Biochemist: The target is a PadR family transcriptional regulator from Actinomycetota, possibly just one domain of it: MGGDFESYSAQLRKGVVQLLVLQVLSAEPLYGYALVKRLEELGEFVAGEGTVYPVLRRLEADGLLSAVWVNDVPGNPRKYYAVTDSGASFLSRTLEEWDRIVAAVHGLREAG

The starting nanobody, numbered sequentially along its chain, is: EVQLVESGGGLVQAGGSLRLSCVASGIDSRLFPLAWYRQPPGNERDWVATIMQHATIYADSVKGRFTVSRDNAKNTLYLQMNSLEPEDTATYYCWDQMYNIWGQGTLVTVSS

In silico complex, binder last:
């Protein structure tokens, strides 16, 4: 299975899931389910709740996200996530690296 | 000791504006989420807004009319209320999520 395209594709997507989460949350704070729905709008690229919630937990633990419980409906509090100062800096550096990778791929394709 | 003291409440005509203050002591207000709640006469406390490090979240009923801001030098949270309506009449409270501490409240009365 290591040479299978599906396995390769999963590893490739794993490297960008954190970037996508940070990018979406940098635009506005969201609770977990709303974030899952926003990521699903990008197509089948990002998996559902089982992938997104572990990433949220890790990013919060690393200080790249912060979270608050909002009691906007009694008995139904929601956990909202937002990017921290560290998260914004991390996202900026990650986007620069992303741009360099994309440029390299396009350059090779053009050169043949 | 952690304390929150609200001020700035009063009587205002419908359509008017008012700015509330919440002075925090014993905590660095930048590091901990703070929230505004309100309790209309004879009703339960309703969530109004929560400020986080890089984001502020508002209840739908106040979006576009209320704005939260922070003065780090004074360790003070503000609630700017514009386009006030009689249903905004309430005692407004500041709340610290980390320590579960409430202020004493400041009364806002909006007359028609």
């Amino acid at each position: 299975m290591g040479g299978d395209f599906e396995s390769y594709s999963a590893q490739l997507r794993k490297g960008v899931v954190q970037l996508l989460v940070l990018q979406v949350l940098s635009a506005e704070p969201l609770y977990g389910y709303a974030l899952v729905k926003r990521l699903e709008e990008l197509g089948e690229f990002v998996a559902g709740e089982g992938t997104v919630y572990p990433v949220l937990r890790r990013l919060e633990a690393d200080g790249l996200l912060s979270a608050v419980w909002v009691n906007d409906v009694p008995g139904n509090p929601r956990k909202y996530y937002a990017v921290t100062d560290s998260g914004a800096s991390f996202l900026s550096r990650t986007l620069e690296e992303w741009d360099r990778i994309v440029a390299a791929v396009h350059g090779l394709r053009e050169a043949g | 000791e952690v304390q929150l003291v609200e001020s700035g409440g009063g009587l205002v005509q419908a359509g008017g504006s008012l700015r509330l203050s919440c002075v925090a002591s014993g905590i660095d207000s930048r590091l901990f989420p703070l929230a505004w709640y309100r309790q209309p006469p004879g009703n339960e406390r309703d969530w109004v807004a929560t400020i986080m490090q890089h984001a502020t979240i508002y209840a739908d009923s106040v979006k576009g009319r209320f704005t939260v801001s922070r003065d780090n030098a004074k360790n003070t949270l503000y609630l700017q209320m514009n386009s006030l309506e009689p249903e905004d009449t309430a005692t407004y409270y500041c709340w610290d999520q980390m320590y579960n501490i409430w202020g004493q409240g400041t009364l806002v009365t909006v007359s028609s």

Structural biologist: All structures and changes in binding here are predictions, not measurements.

Biochemist: Does changing H to I at position 54 and I to V at position 57, both in CDR2, make this a weaker binder?

Structural biologist: Yes, it is predicted to be far weaker. In the starting design, H54 lies against the target's T84 and D85 and hydrogen-bonds to D85, while I57 rests on the target's P29 and Y80. The new design has no reliable placement. Isoleucine cannot make that hydrogen bond and valine has less reach, so either could contribute. The start remains the running best.

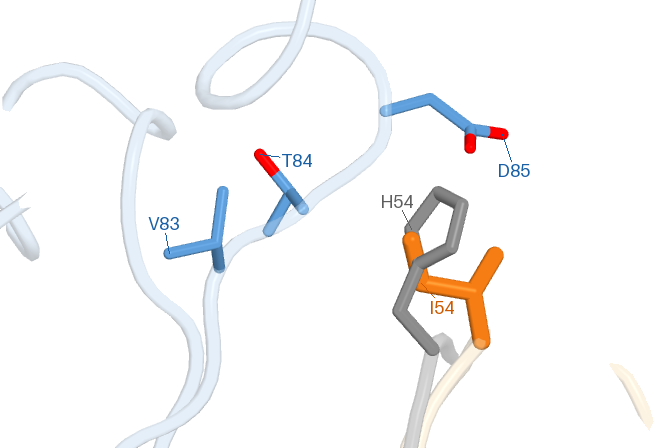
H to I at position 54 near target T84 and D85, with the old side chain gray, the new one orange and target residues blue. Here and below, any dashes link polar atoms that lie close in one sampled model; the text counts only contacts that most of the models share.

Biochemist: M to I at position 52 with I to L at position 57: keep or toss, binding-wise?

Structural biologist: Keep; predicted binding improves, making this the running best. M52, in CDR2, touches the target's S66, A67, V68 and A82. I52 trades S66 for P29, and L57 retains target P29 and Y80. The binder's Q53 gains a hydrogen bond to target S66 and contact with A82, while its H54 leaves T84. Branched isoleucine may suit this nonpolar patch, but the two changes share the credit.

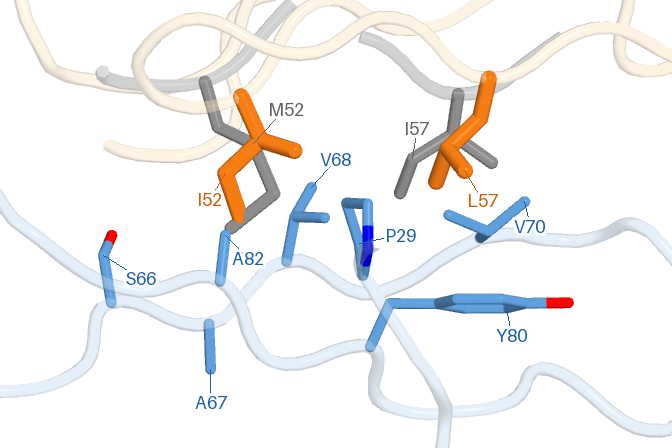
M to I at position 52 and I to L at position 57, with target P29, S66, V68, Y80 and A82.

Biochemist: Will H to Y at position 54 and L to W at position 57 let the binder engage the target more strongly?

Structural biologist: No, much less strongly in the prediction, and the binding arrangement becomes uncertain. Tyrosine may be too long to reproduce histidine's bond to target D85, and tryptophan may crowd target P29 and Y80, where leucine fits. Neither carries forward.

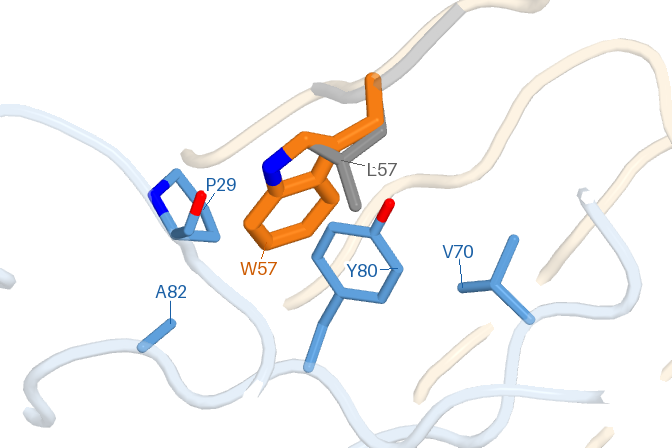
L to W at position 57, overlaid on the earlier pose near target P29, V70 and Y80.

Biochemist: Determine whether binding rises after T to S at position 50 and L to I at position 57.

Structural biologist: No, predicted binding falls sharply, so both are dropped. T50, in CDR2, sits against the target's V68, whereas serine only grazes its V70. I57 still meets target P29 and Y80. Threonine's methyl group may supply useful nonpolar contact, though the shape change at 57 could matter too.

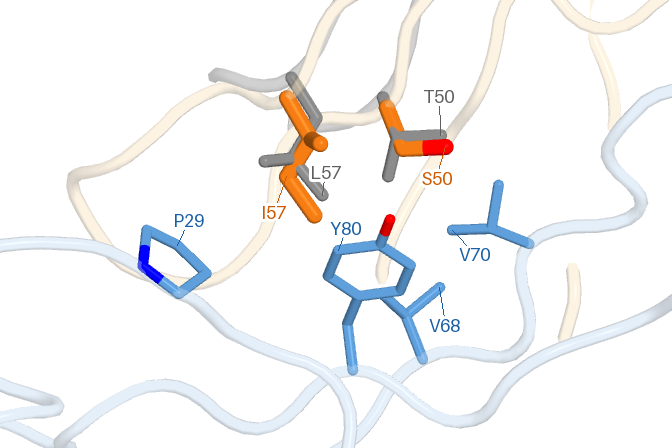
T to S at position 50 and L to I at position 57, with target P29, V68, V70 and Y80.

Biochemist: Were the binder to carry R to S at position 30 and Q to E at position 53, how would it fare relative to the running best?

Structural biologist: Likely far worse, with no dependable modelled complex, so neither stays. R30, in CDR1, has no consistent target contact to lose. Q53, in CDR2, hydrogen-bonds to the target's S66 and touches A82 and T84. Glutamate has a similar shape, and the pair makes the binder more negative, but the contacts don't explain the loss.

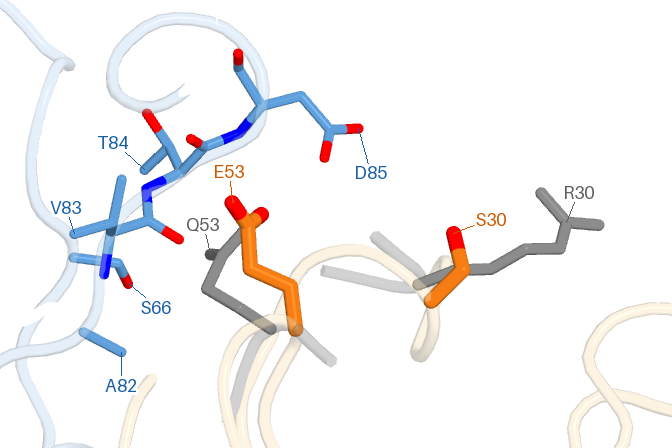
Q to E at position 53 and R to S at position 30, overlaid on the earlier pose with target S66, A82 and T84.

Biochemist: I'm worried L to M at position 57 and W to L at position 95 might wreck binding. Should I be?

Structural biologist: Yes, binding is predicted to worsen greatly, and the binder finds no convincing position. Flexible methionine may sit less snugly than leucine on target P29 and Y80. W95, in CDR3, only brushes the target's V68 and W69, but its large ring could support the binder's own structure. Both are discarded.

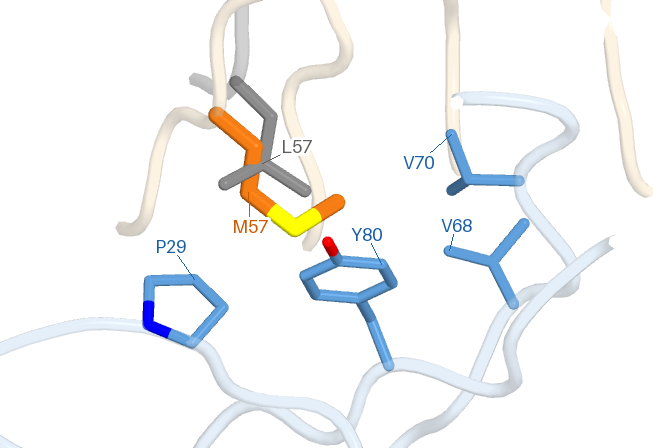
L to M at position 57 near target P29, V70 and Y80.

Biochemist: Does changing T to I at position 50 and L to N at position 57 weaken the binder?

Structural biologist: Yes, greatly, according to the prediction, which yields no trustworthy complex. Asparagine would put a polar amide against the target's P29 and Y80 rings, probably a poor substitute for leucine. Isoleucine at 50 adds bulk and removes a hydroxyl beside target V68. The running best stands.

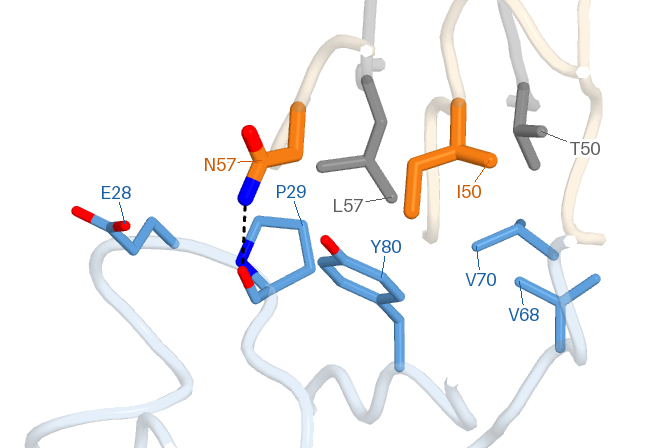
T to I at position 50 and L to N at position 57, with target P29, V68 and Y80.

Biochemist: Q to R at position 53 with Q to W at position 97: keep or toss?

Structural biologist: Toss; predicted binding is far worse and the placement unclear. In the running best, Q97 in CDR3 touches the target's V68 and hydrogen-bonds to the backbone of A67 and W69. An amide suits such an exposed strand edge, which tryptophan might crowd. Arginine may also overreach the site Q53 occupies beside target S66.

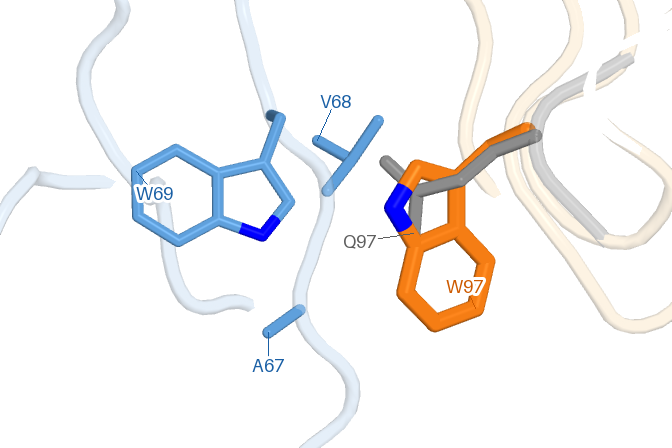
Q to W at position 97, overlaid on the earlier pose beside target A67, V68 and W69.

Biochemist: Will Q to E at position 53 and L to I at position 57 give stronger engagement?

Structural biologist: No, the expected binding is much weaker, without a credible pose, so both go. The old residues touch target S66, A82 and T84, and target P29 and Y80, respectively. Both replacements are close in size, and isoleucine reaches P29 and Y80 in earlier designs, so the contacts offer no clear cause.

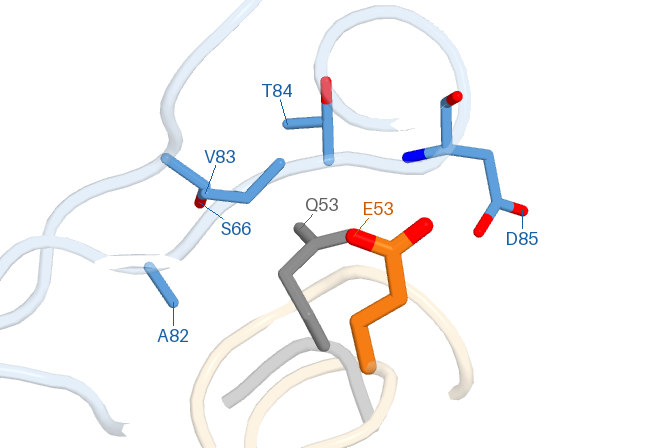
Q to E at position 53, overlaid on the earlier pose near target S66, A82 and T84.

Biochemist: Determine whether binding rises after T to I at position 50 and Q to K at position 53.

Structural biologist: No, it falls steeply in the prediction, and no pose is well supported. Lysine swaps the amide that bonds to target S66 for a longer, positive side chain, which may fit poorly. Isoleucine may be too bulky in threonine's place by target V68. Neither is isolated, and neither is kept.

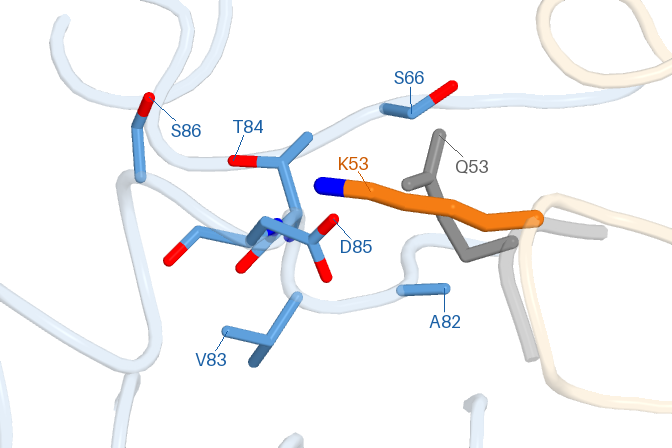
Q to K at position 53, overlaid on the earlier pose near target S66, T84 and D85.

Biochemist: With I to R at position 52 and H to Y at position 54, how would the binder fare against the running best?

Structural biologist: Likely far worse, and the modelled docking is unreliable. I52 nestles among the target's P29, A67, V68 and A82, which offer arginine's charge no obvious partner. Tyrosine again replaces the histidine that bonds to target D85. The running best is unchanged.

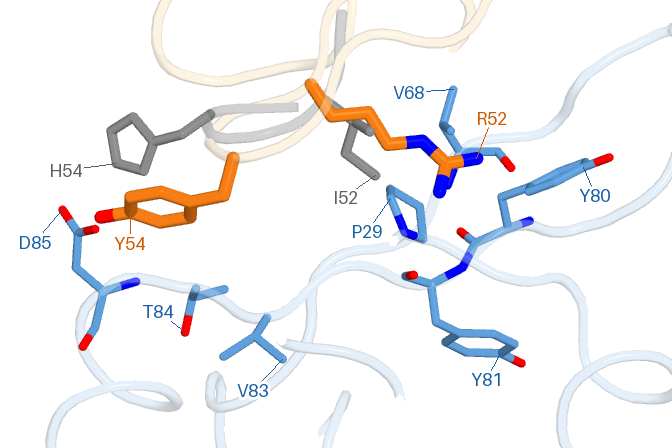
I to R at position 52 and H to Y at position 54, overlaid on the earlier pose with target P29, V68 and D85.

Biochemist: Should I worry that L to F at position 57 and Q to P at position 97 might wreck binding?

Structural biologist: Yes, predicted binding drops a long way, with no clear binding mode, so both are set aside. Phenylalanine is nonpolar but may be too broad for leucine's spot on target P29 and Y80. Proline cannot make glutamine's side-chain bonds to the target backbone and may distort CDR3.

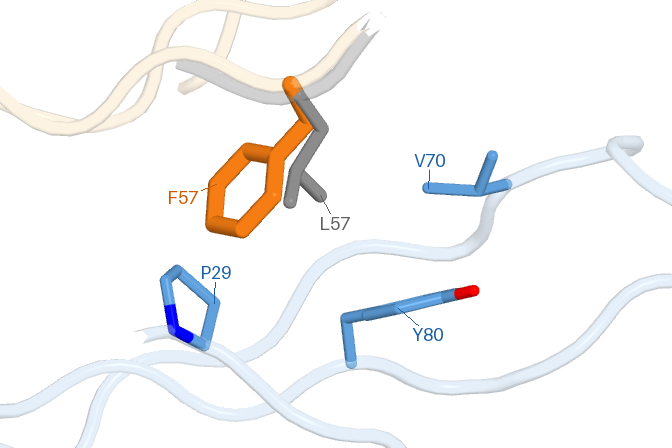
L to F at position 57, overlaid on the earlier pose near target P29, V70 and Y80.

Biochemist: Does changing T to G at position 50 and L to I at position 57 make a weaker binder?

Structural biologist: Yes, a far weaker one by prediction, so neither carries forward. Glycine loses threonine's contact with target V68, while I57 holds target P29 and Y80. The binder's framework W47 picks up target N71, but its Q53 loses A82 and the bond to S66. Removing the side chain at 50 may let the interface shift, although the change at 57 again accompanies it.

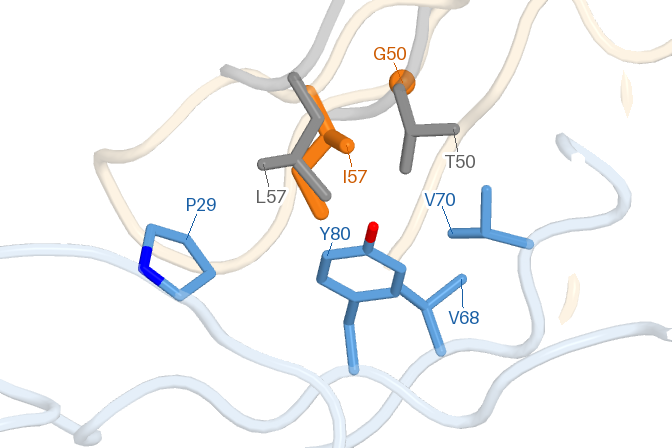
T to G at position 50 and L to I at position 57, with target P29, V68, V70 and Y80.

Biochemist: I to W at position 52 with Q to V at position 97: keep or toss?

Structural biologist: Toss; computed binding is much worse, and where the binder sits is uncertain. Tryptophan probably overfills isoleucine's space between target P29, V68 and A82. Valine has no polar group to replace glutamine's bonds to the backbone of target A67 and W69.

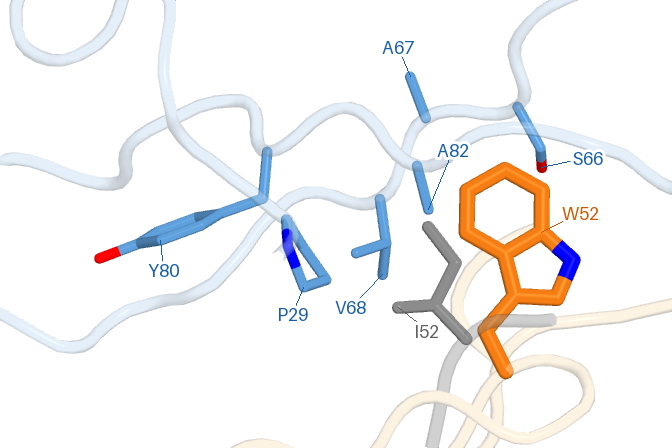
I to W at position 52, overlaid on the earlier pose among target P29, A67, V68 and A82.

Biochemist: Will P to F at position 33 and Q to L at position 97 let it engage more strongly?

Structural biologist: No, far less strongly in the prediction, with no settled pose, so both are dropped. P33, in CDR1, and Q97 both touch the target's V68. Two larger nonpolar surfaces might crowd that spot, and leucine cannot hydrogen-bond to the neighbouring target backbone through its side chain.

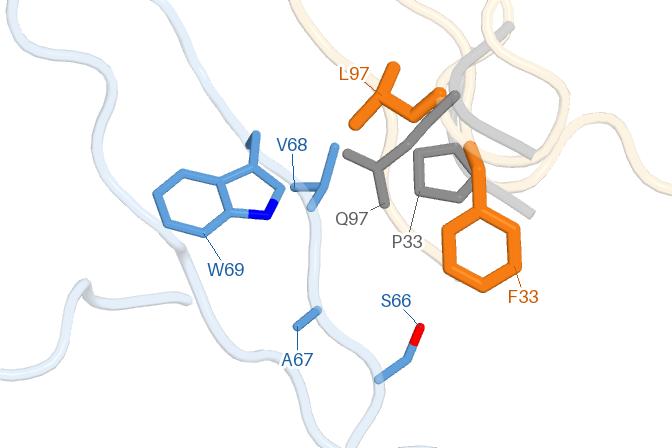
P to F at position 33 and Q to L at position 97, overlaid on the earlier pose with target A67, V68 and W69.

Biochemist: Determine whether binding rises after P to H at position 33 and A to F at position 55.

Structural biologist: Yes, predicted binding rises, and this becomes the running best. A55, in CDR2, reaches only the target's P29, whereas F55 spreads across A27, E28, P29 and A82. H33 gives up proline's contact with target V68. The binder's T50 gains target V70, I52 gains Y81, and Q97 lies against W69 but loses its bond to A67. The ring's wider coverage plausibly drives the gain, though it is never tried alone.

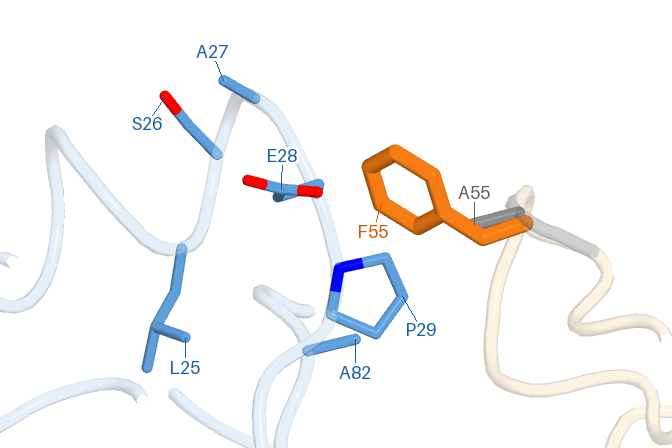
A to F at position 55 beside target A27, E28, P29 and A82.

Biochemist: Were the binder to carry Q to E at position 53 and Q to S at position 97, how would it fare?

Structural biologist: Likely on par with the running best, which stays. E53 keeps the bond to target S66 and the contacts with A82 and T84. S97 loses target W69 and only skims V68, while the binder's Y37 gains a hydrogen bond to the backbone of target N71, perhaps compensating. So glutamate can fit at 53, and glutamine at 97 is dispensable in this setting.

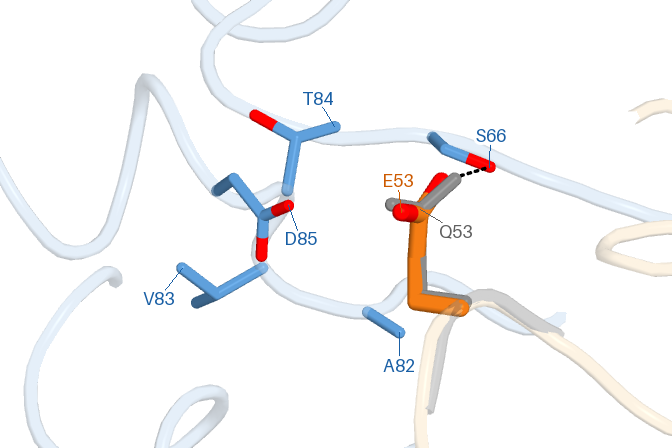
Q to E at position 53 near target S66, A82 and T84.

Biochemist: Which design is best overall?

Structural biologist: The one with P to H at position 33, M to I at position 52, A to F at position 55 and I to L at position 57. It has a confidently modelled interface and is predicted to bind far better than the start: EVQLVESGGGLVQAGGSLRLSCVASGIDSRLFHLAWYRQPPGNERDWVATIIQHFTLYADSVKGRFTVSRDNAKNTLYLQMNSLEPEDTATYYCWDQMYNIWGQGTLVTVSS

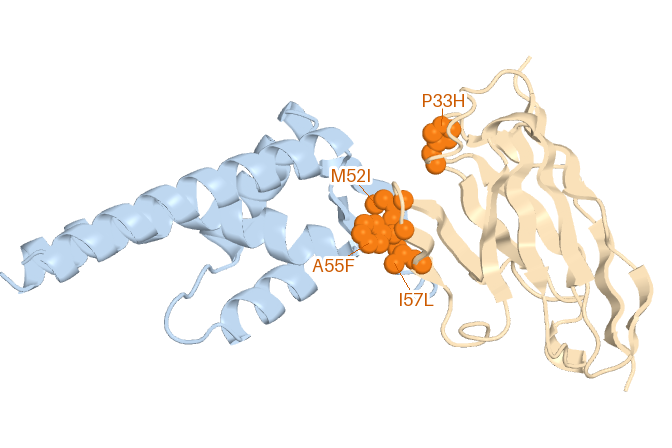
The final complex, with the target pale blue, the binder pale orange and side chains that differ from the start as orange spheres.

Biochemist: What does this target want from a binder?

Structural biologist: The predictions favor a largely nonpolar CDR2 laid across the target's strands. That means isoleucine at 52 among target P29, V68 and A82, an aromatic ring at 55 over target A27 to P29, and leucine at 57 on target P29 and Y80. The binder's T50 and W47 cover target V70.

Around that core, they favor hydrogen bonds: glutamine, or in some settings glutamate, at 53 for target S66, and histidine at 54 for target D85. Position 97 seems to prefer a polar residue, either glutamine reaching the target backbone or a small serine.

They disfavor designs with bulky rings at 52 or 57, positive charge at 52 or 53, nonpolar residues at 97, or replacements for T50 or H54. Every change comes paired with another, so these preferences for single positions remain inferences.